Changing a minibinder against an archaeal type-4 uracil-DNA glycosylase

The surface this binder covers is a patch of short helices, loops and a piece of strand on an archaeal type-4 uracil-DNA glycosylase, an enzyme that removes uracil from DNA. The binder has 69 residues and is mostly helical. All the structures and binding effects here are computed, and nothing has been measured.

Target sequence: MSDSLARVEAEVRSCTKCRLYKSAQCGVPGEGPARARIMVVGQAPGAEEDKSGRPFVGRSGKFLVTTLQKLGLSRKDVFMTSVVKHFPPKNRVPRADEISACFPYLERQLLLVAPRTVVLLGNVALRALHHHPLLKNKNVILTVHPSAAMRFPAMRKKFEADMMRLKRVISGMS

Starting binder: DEDLEKMSDEEFTSYFIDAASLSNKEFIKLFEEVSKKVSKSKMQKLLDFFKEQGKDKKVIKKLEKIINK

Here is the predicted structure of the unmutated complex.
């Protein structure tokens, strides 16, 4: 009956539930404290994540981590994952059936980690989770994906404002 | 940057879908910013996609004005 993050990780690493495993080097389950108060959810692994098996290690991931560090958070404080656990070919947006097949892993991670605060990065994460029952009574921060924030000044301004909201939640001020 | 014109339509459109998911304000800001950097043709394709998706007519009118500046 008991589930665990270790079981989710093992299942992701051997998963064949959608087509993405066929082109990816490995599954990327996510990483962070088992009882992290903050969970960050991206779209999918990129090329660098695919090579390493770790989330948010490429250029946009490093930008996100640096931003979190300015708020007093390191990788060791946050559970980091994505909606889809395998790198889509040529970094394309995951398709609906790929998201549906992979989504149960994210549901299990939400239940197991039980974070107080969830940060949704971009449209795929927003559409998958924004109105999901598992986010009831949690602090939810919606923002652009870090890759958009790096590329477009208007999106960077939005991203920085949302990170200031996260800082206030962390401090217990509202 | 200058590679926005060469970007695939799928990737290009995805940035605007992300912005629109947040708000019409963020979507319009991004559209205006990018319209200064890419061809009118590429922006018209994007506009047509959002028309087909049923984007609010008032927003569509603002985007048409931006393209035609």
């Amino acid at each position: 009956m008991s589930d665990s993050l270790a079981r989710v990780e093992a299942e992701v690493r051997s998963c064949t539930k959608c087509r993405l495993y066929k082109s990816a080097q490995c599954g990327v389950p996510g990483e962070g404290p088992a009882r992290a108060r903050i969970m960050v959810v991206g779209q999918a692994p990129g090329a660098e994540e695919d090579k390493s098996g770790r989330p948010f290690v490429g250029r946009s991931g490093k930008f996100l981590v640096t931003t979190l560090q300015k708020l007093g958070l390191s990788r060791k404080d946050v559970f980091m994952t994505s909606v889809v656990k395998h790198f889509p070919p040529k970094n394309r947006v995951p398709r609906a059936d790929e998201i549906s097949a992979c989504f149960p892993y994210l549901e299990r991670q939400l239940l197991l980690v039980a974070p107080r605060t969830v940060v949704l990065l971009g449209n795929v994460a927003l559409r998958a989770l924004h109105h999901h029952p598992l986010l009831k009574n949690k602090n939810v921060i919606l923002t652009v994906h870090p890759s958009a924030a790096m590329r477009f000044p208007a999106m960077r301004k939005k991203f920085e404002a949302d990170m200031m909201r996260l800082k206030r939640v962390i401090s217990g001020m509202s | 940057d200058e590679d926005l014109e060469k970007m695939s339509d799928e990737e290009f459109t995805s940035y605007f879908i992300d912005a629109a998911s947040l708000s019409n304000k963020e979507f319009i800001k991004l559209f205006e910013e990018v319209s200064k950097k890419v061809s009118k043709s590429k922006m018209q394709k994007l506009l047509d996609f959002f028309k087909e998706q049923g984007k609010d007519k008032k927003v569509i009118k603002k985007l048409e004005k931006i393209i035609n500046k």

At the start, the binder's second helix lies along the target, with Tyr15 against target Ala148, Arg151 and Phe152, and Ile17, Asp18 and Ser21 around target Asn123. Binder Leu22 reaches the strand at target Leu142, and the third helix meets target Phe152 through Met155. Each design is made from the best so far, the incumbent, and compared with it.

With leucine 4 to threonine and tyrosine 15 to glutamine, the predicted affinity of the binder for the target falls sharply. Both original side chains rest on target Phe152, and Tyr15 also hydrogen bonds to target Arg151. The new design has no reliable placement on the target. Two polar replacements probably cover the aromatic ring poorly, though their effects can't be separated. The starting binder remains the incumbent.

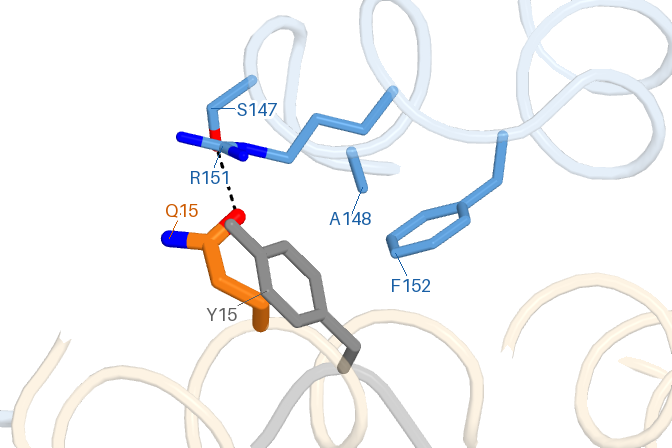
Tyrosine 15 to glutamine near target Arg151 and Phe152, with the old side chain gray, the new one orange and target residues blue. The close-ups each come from a single predicted structure, whose polar contacts are dashed; the description keeps to bonds found in a majority of the models.

Put simply, leucine 4 to isoleucine, alanine 19 to phenylalanine and leucine 22 to methionine are predicted to make this binder stick much less tightly. In the incumbent, Leu4 touches target Phe152, Ala19 meets target Met155, and Leu22 lies on target Leu142, Thr143, Val144 and Lys158. No convincing complex emerges after the changes. All three stay hydrophobic, so shape may be the problem, perhaps a ring crowding the space of an alanine. They are dropped.

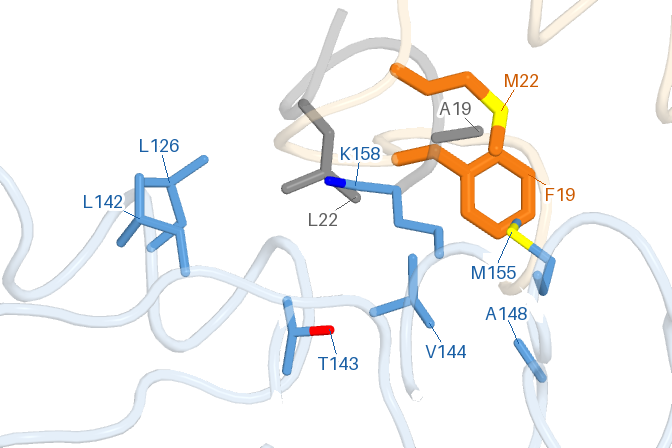
Leucine 22 to methionine and alanine 19 to phenylalanine near target Leu142, Val144, Met155 and Lys158.

The likely effect of serine 14 to asparagine, isoleucine 17 to glutamate and serine 21 to leucine is stronger predicted binding. Ser14 only grazes target Val93, while Asn14 rests on it and hydrogen bonds to target Gln43 and the Asn91 backbone. Ile17 simply leans on target Asn123, whereas Glu17 hydrogen bonds to it, touches target Val93 and Val124, and forms a salt bridge with target Arg127. Leu21 gives up serine's hydrogen bond to target Asn123 but settles against target Gly122, Leu142, Val144 and Lys158, a largely nonpolar surface. Any of the three could contribute, and together they form the new incumbent.

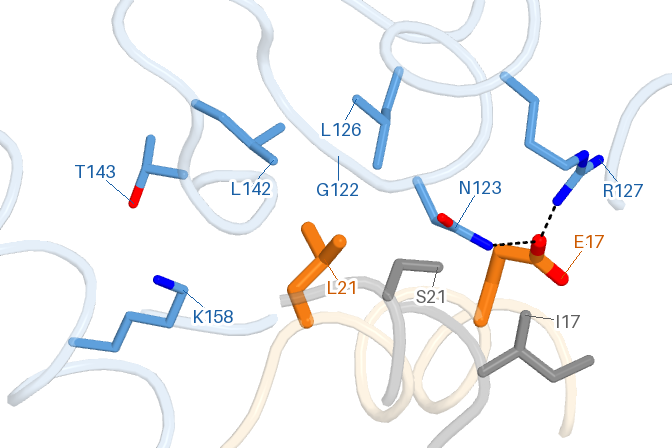
Serine 21 to leucine and isoleucine 17 to glutamate near target Asn123, Arg127 and Leu142.

Changing glutamate 17 to arginine, leucine 21 to glutamate and glutamate 26 to glutamine is a large predicted loss for binding. The design has no dependable pose. Arg17 would put a positive charge beside target Arg127, and Glu21 a negative one on target Leu142 and Val144, so either could be responsible. Glu26 has no steady contact to lose. The incumbent stands.

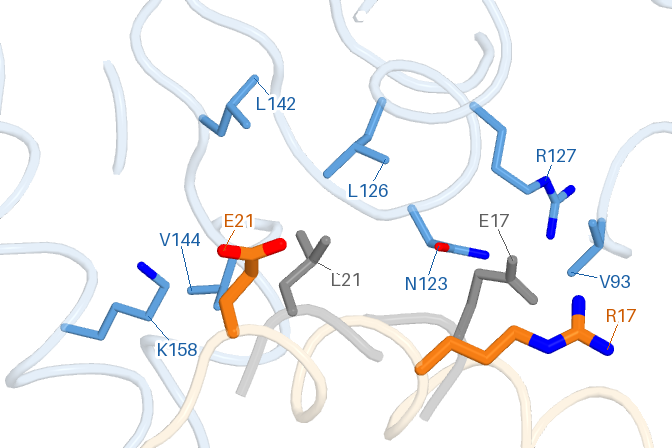
Leucine 21 to glutamate and glutamate 17 to arginine near target Asn123, Arg127, Leu142 and Val144.

With asparagine 14 to tyrosine, leucine 22 to tyrosine and leucine 30 to glutamine, the computed affinity drops steeply. In the incumbent, Asn14 makes its two hydrogen bonds, Leu22 now sits on target Met155, and Leu30 covers target Phe152. The variant can't be placed with confidence. Two bulky rings and a polar group in a hydrophobic contact are all plausible causes, and none is kept.

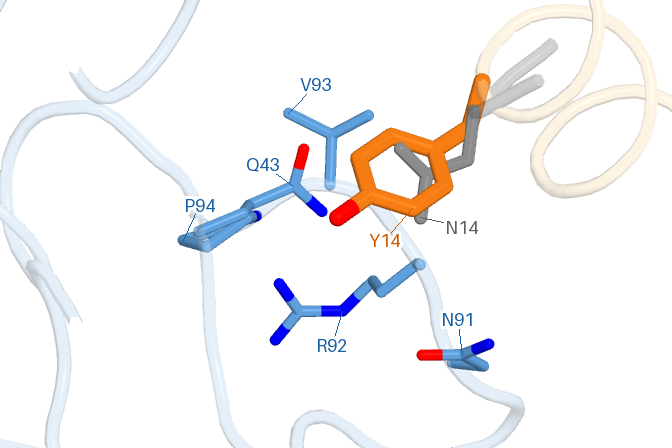
Asparagine 14 to tyrosine, overlaid on the earlier design's pose, near target Gln43, Asn91 and Val93.

Tyrosine 15 to leucine and glutamate 52 to lysine make this binder stick more tightly in the model. Leu15 loses the tyrosine's hydrogen bond to target Arg151 and its contact with target Ser147, but still lies against Arg151 and Phe152. This suggests that nonpolar contact matters more here than the hydroxyl. Position 52 has no steady target contact with either side chain, though an indirect effect is possible. Both changes join the incumbent.

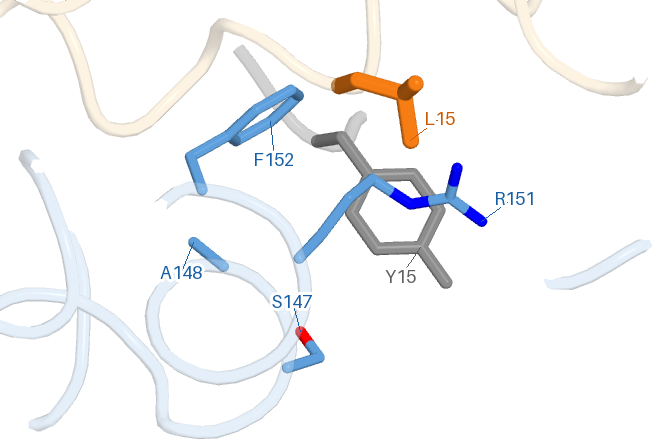
Tyrosine 15 to leucine near target Ser147, Ala148, Arg151 and Phe152.

The likely effect of aspartate 18 to alanine is that modelled binding gets weaker. Asp18 hydrogen bonds to the backbone of target Asn123 and His145 while touching Gly122, Val144 and Met155. Alanine makes neither bond and only brushes the surface. A carboxylate is a good partner for backbone NH groups, and this single change suggests that it anchors the helix. Asp18 stays.

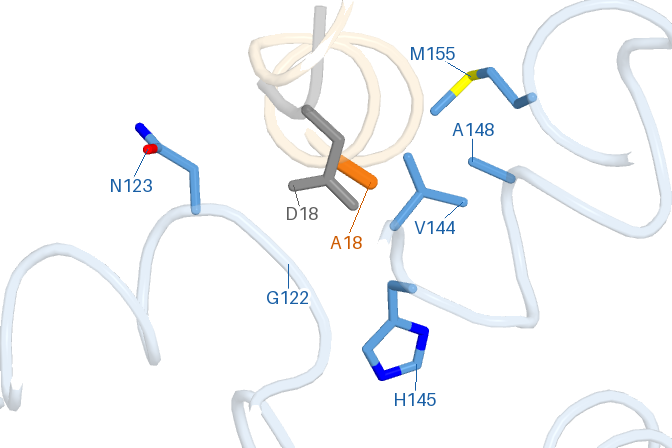
Aspartate 18 to alanine near target Gly122, Asn123, Val144 and His145.

Pairing aspartate 18 to alanine with alanine 19 to glutamate is a heavy loss for predicted binding. The backbone hydrogen bonds disappear again, leaving Ala18 on target Val144, and Glu19 loses alanine's light touch on target Met155. Since this fares worse than Ala18 alone, Glu19 seems to add a cost, possibly by bringing an unpaired charge near a hydrophobic spot. Neither is kept.

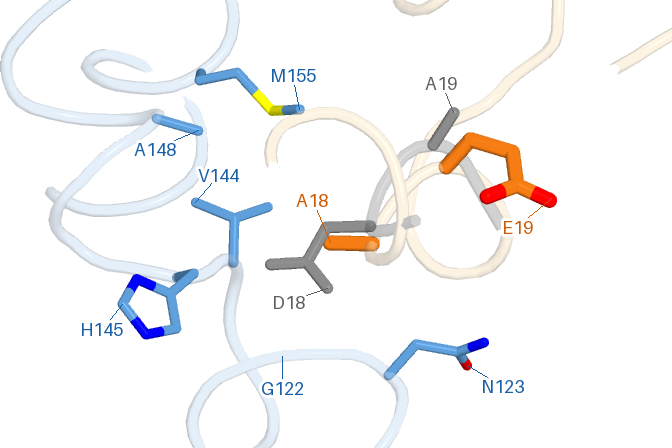
Aspartate 18 to alanine and alanine 19 to glutamate near target Asn123, His145 and Met155.

With glutamate 17 to methionine and alanine 20 to proline, the expected affinity falls. Met17 still touches target Val93 and Asn123, with a backbone hydrogen bond to the latter, but it can't make the salt bridge to target Arg127. Pro20 loses a faint contact with target Asn123 and may strain the helix. Either could explain the result, and the incumbent holds.

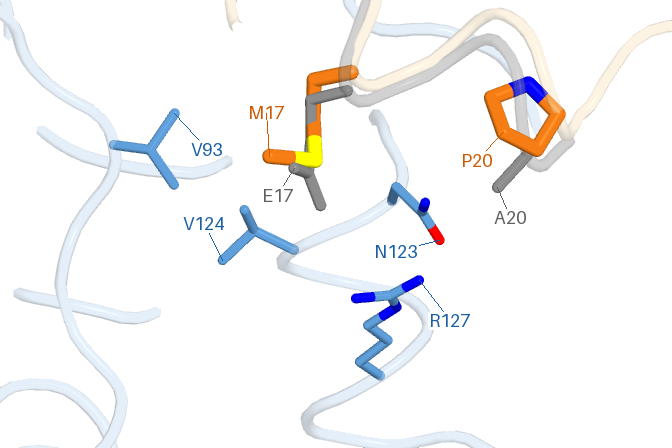
Glutamate 17 to methionine and alanine 20 to proline near target Val93, Asn123 and Arg127.

Put simply, phenylalanine 27 to valine is predicted to make this binder stick more tightly. Neither side chain steadily touches the target, and elsewhere binder Asp3 loses a salt bridge to target Arg151 and binder Leu30 leaves target Met155. The contacts don't explain the gain, though a smaller residue might let the binder's own helices settle differently. Val27 is carried forward.

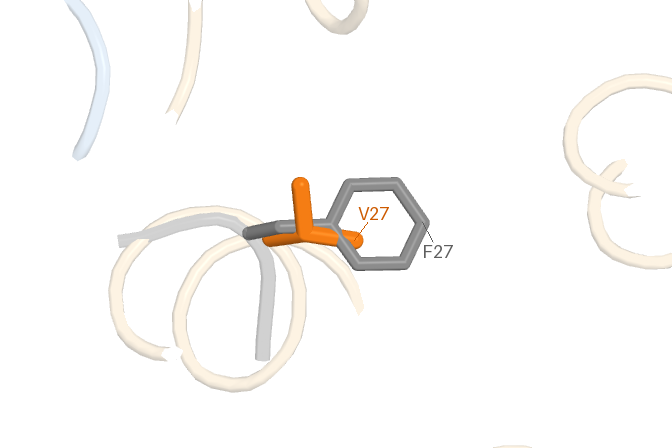
Phenylalanine 27 to valine, with no target residue close enough to draw.

The likely effect of threonine 13 to tyrosine and glutamate 64 to glutamine is that computed binding gets neither stronger nor weaker. Neither position holds a contact with the target before or after, so the added ring apparently finds nothing to cover. The incumbent is unchanged.

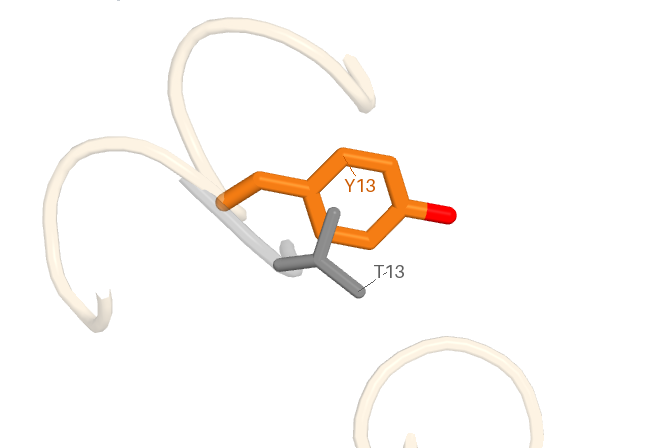
Threonine 13 to tyrosine, with no target residue within drawing range.

Lysine 29 to alanine is about binding-neutral in the prediction. Lys29, in the third helix, sits near the like charge of target Lys157, while Ala29 just skims target Ala154. Removing that repulsion gains nothing evident, perhaps because flexible lysines can turn away from each other. Lys29 remains.

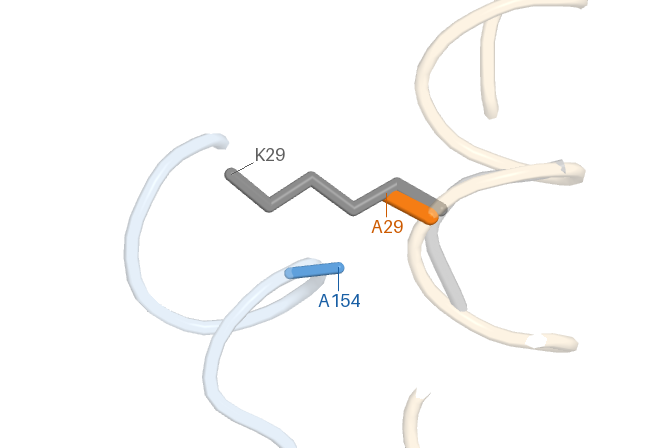
Lysine 29 to alanine beside target Ala154.

With lysine 29 to alanine and isoleucine 60 to leucine, the predicted affinity stays roughly where it was. Ala29 again trades the nearby like charge for a light touch on target Ala154. Position 60, in the fifth helix, has no lasting target contact either way. Neither change is adopted.

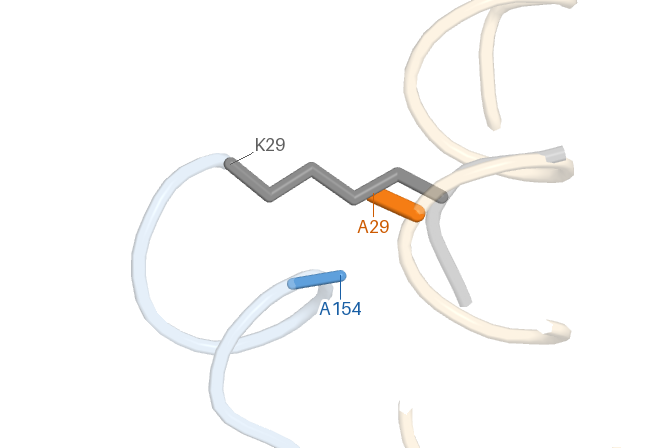
Lysine 29 to alanine in this two-change design, beside target Ala154.

Leucine 30 to phenylalanine makes the modelled binder stick less tightly. Leu30 rests on target Phe152, and Phe30 keeps that contact and adds target Met155. However, binder Leu22 loses its contact with target Lys158. The larger ring may be nudging its neighbors out of place, so touching more of the target need not help. Leu30 stays.

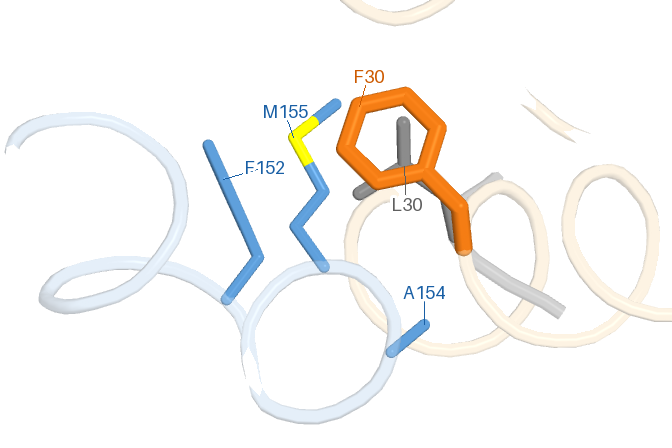
Leucine 30 to phenylalanine near target Phe152, Ala154 and Met155.

The likely effect of glutamate 32 to lysine is no real difference in predicted binding. Neither side chain engages the target, which probably explains why reversing the charge matters so little. The incumbent keeps Glu32.

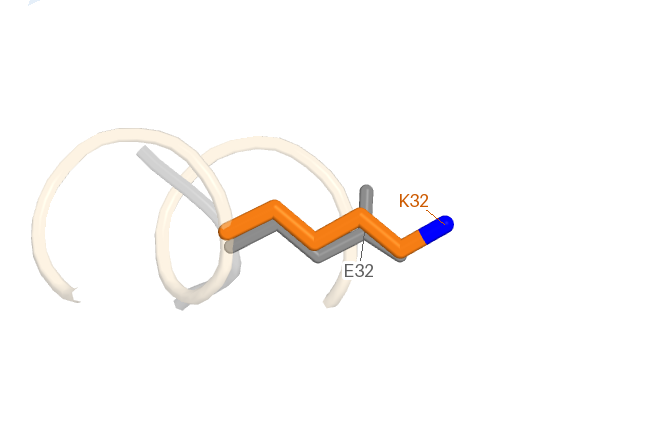
Glutamate 32 to lysine, with no target residue near enough to show.

Changing glutamate 17 to isoleucine, alanine 19 to proline and leucine 22 to proline is a large loss for computed binding. Ile17 touches target Asn123, Leu126 and Val144 but has neither the hydrogen bond nor the salt bridge. Both prolines lose contact with target Met155, and Pro22 only grazes target Lys158. The whole binder shifts, taking Leu15 off target Arg151 and Phe152. Backbone distortion from the prolines may compound the lost charge pair. All three are discarded.

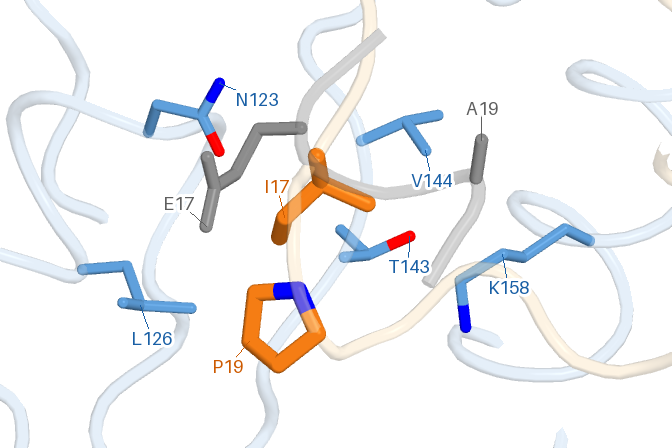
Glutamate 17 to isoleucine and alanine 19 to proline, with the old binder overlaid on the new pose, near target Asn123, Leu126 and Val144.

With leucine 15 to alanine, aspartate 18 to leucine and leucine 21 to glutamine, the predicted affinity falls a long way. Ala15 no longer covers target Arg151 and Phe152. Leu18 touches target Gly122 and Val144, but its side chain can't hydrogen bond to the backbone. Gln21 leaves the patch at target Leu142 and Val144 and hydrogen bonds to target Lys158 instead. The pose moves, probably because several anchors go at once, and the incumbent stays.

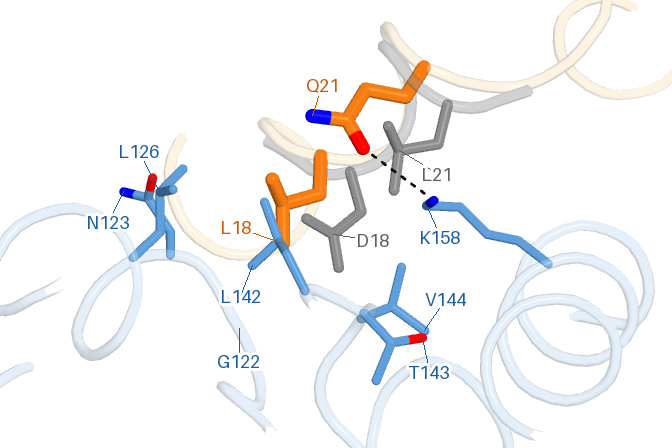
Aspartate 18 to leucine and leucine 21 to glutamine, with the old binder overlaid on the new pose, near target Gly122, Leu142, Val144 and Lys158.

The best design overall carries serine 14 to asparagine, tyrosine 15 to leucine, isoleucine 17 to glutamate, serine 21 to leucine, phenylalanine 27 to valine and glutamate 52 to lysine. It is predicted to bind far better than the starting binder, with a confidently modelled interface.

Final binder: DEDLEKMSDEEFTNLFEDAALLSNKEVIKLFEEVSKKVSKSKMQKLLDFFKKQGKDKKVIKKLEKIINK

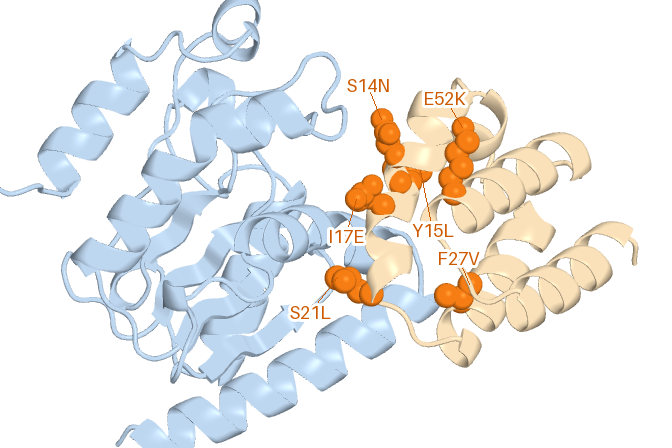
The whole final complex, with the target pale blue, the binder pale orange and side chains that differ from the start as orange spheres.

For this target, the predictions favor a helix with polar anchors flanked by medium-sized hydrophobic side chains. The clearest anchor is binder Asp18, bonded to the backbone of target Asn123 and His145. They also favor glutamate at 17 for target Asn123 and Arg127, leucine at 21 for target Leu142 and Val144, and asparagine at 14 beside target Val93, although these were only changed in groups. Target Phe152 is best served by nonpolar cover from binder Leu15, Phe16, Leu30 and Val34. Binder Leu22 lies on target Met155 and Lys158, and binder Glu33 hydrogen bonds to the backbone of target Ala154. Away from the interface, valine is favored over phenylalanine at 27.

The predictions disfavor removing the carboxylate at 18 or enlarging 30 to phenylalanine. With less certainty, they argue against a positive charge at 17, polar side chains at 15, 21 and 30, bulk or charge at 19, and prolines at 19, 20 or 22. The changes tried at 13, 29, 32, 60 and 64 make little predicted difference.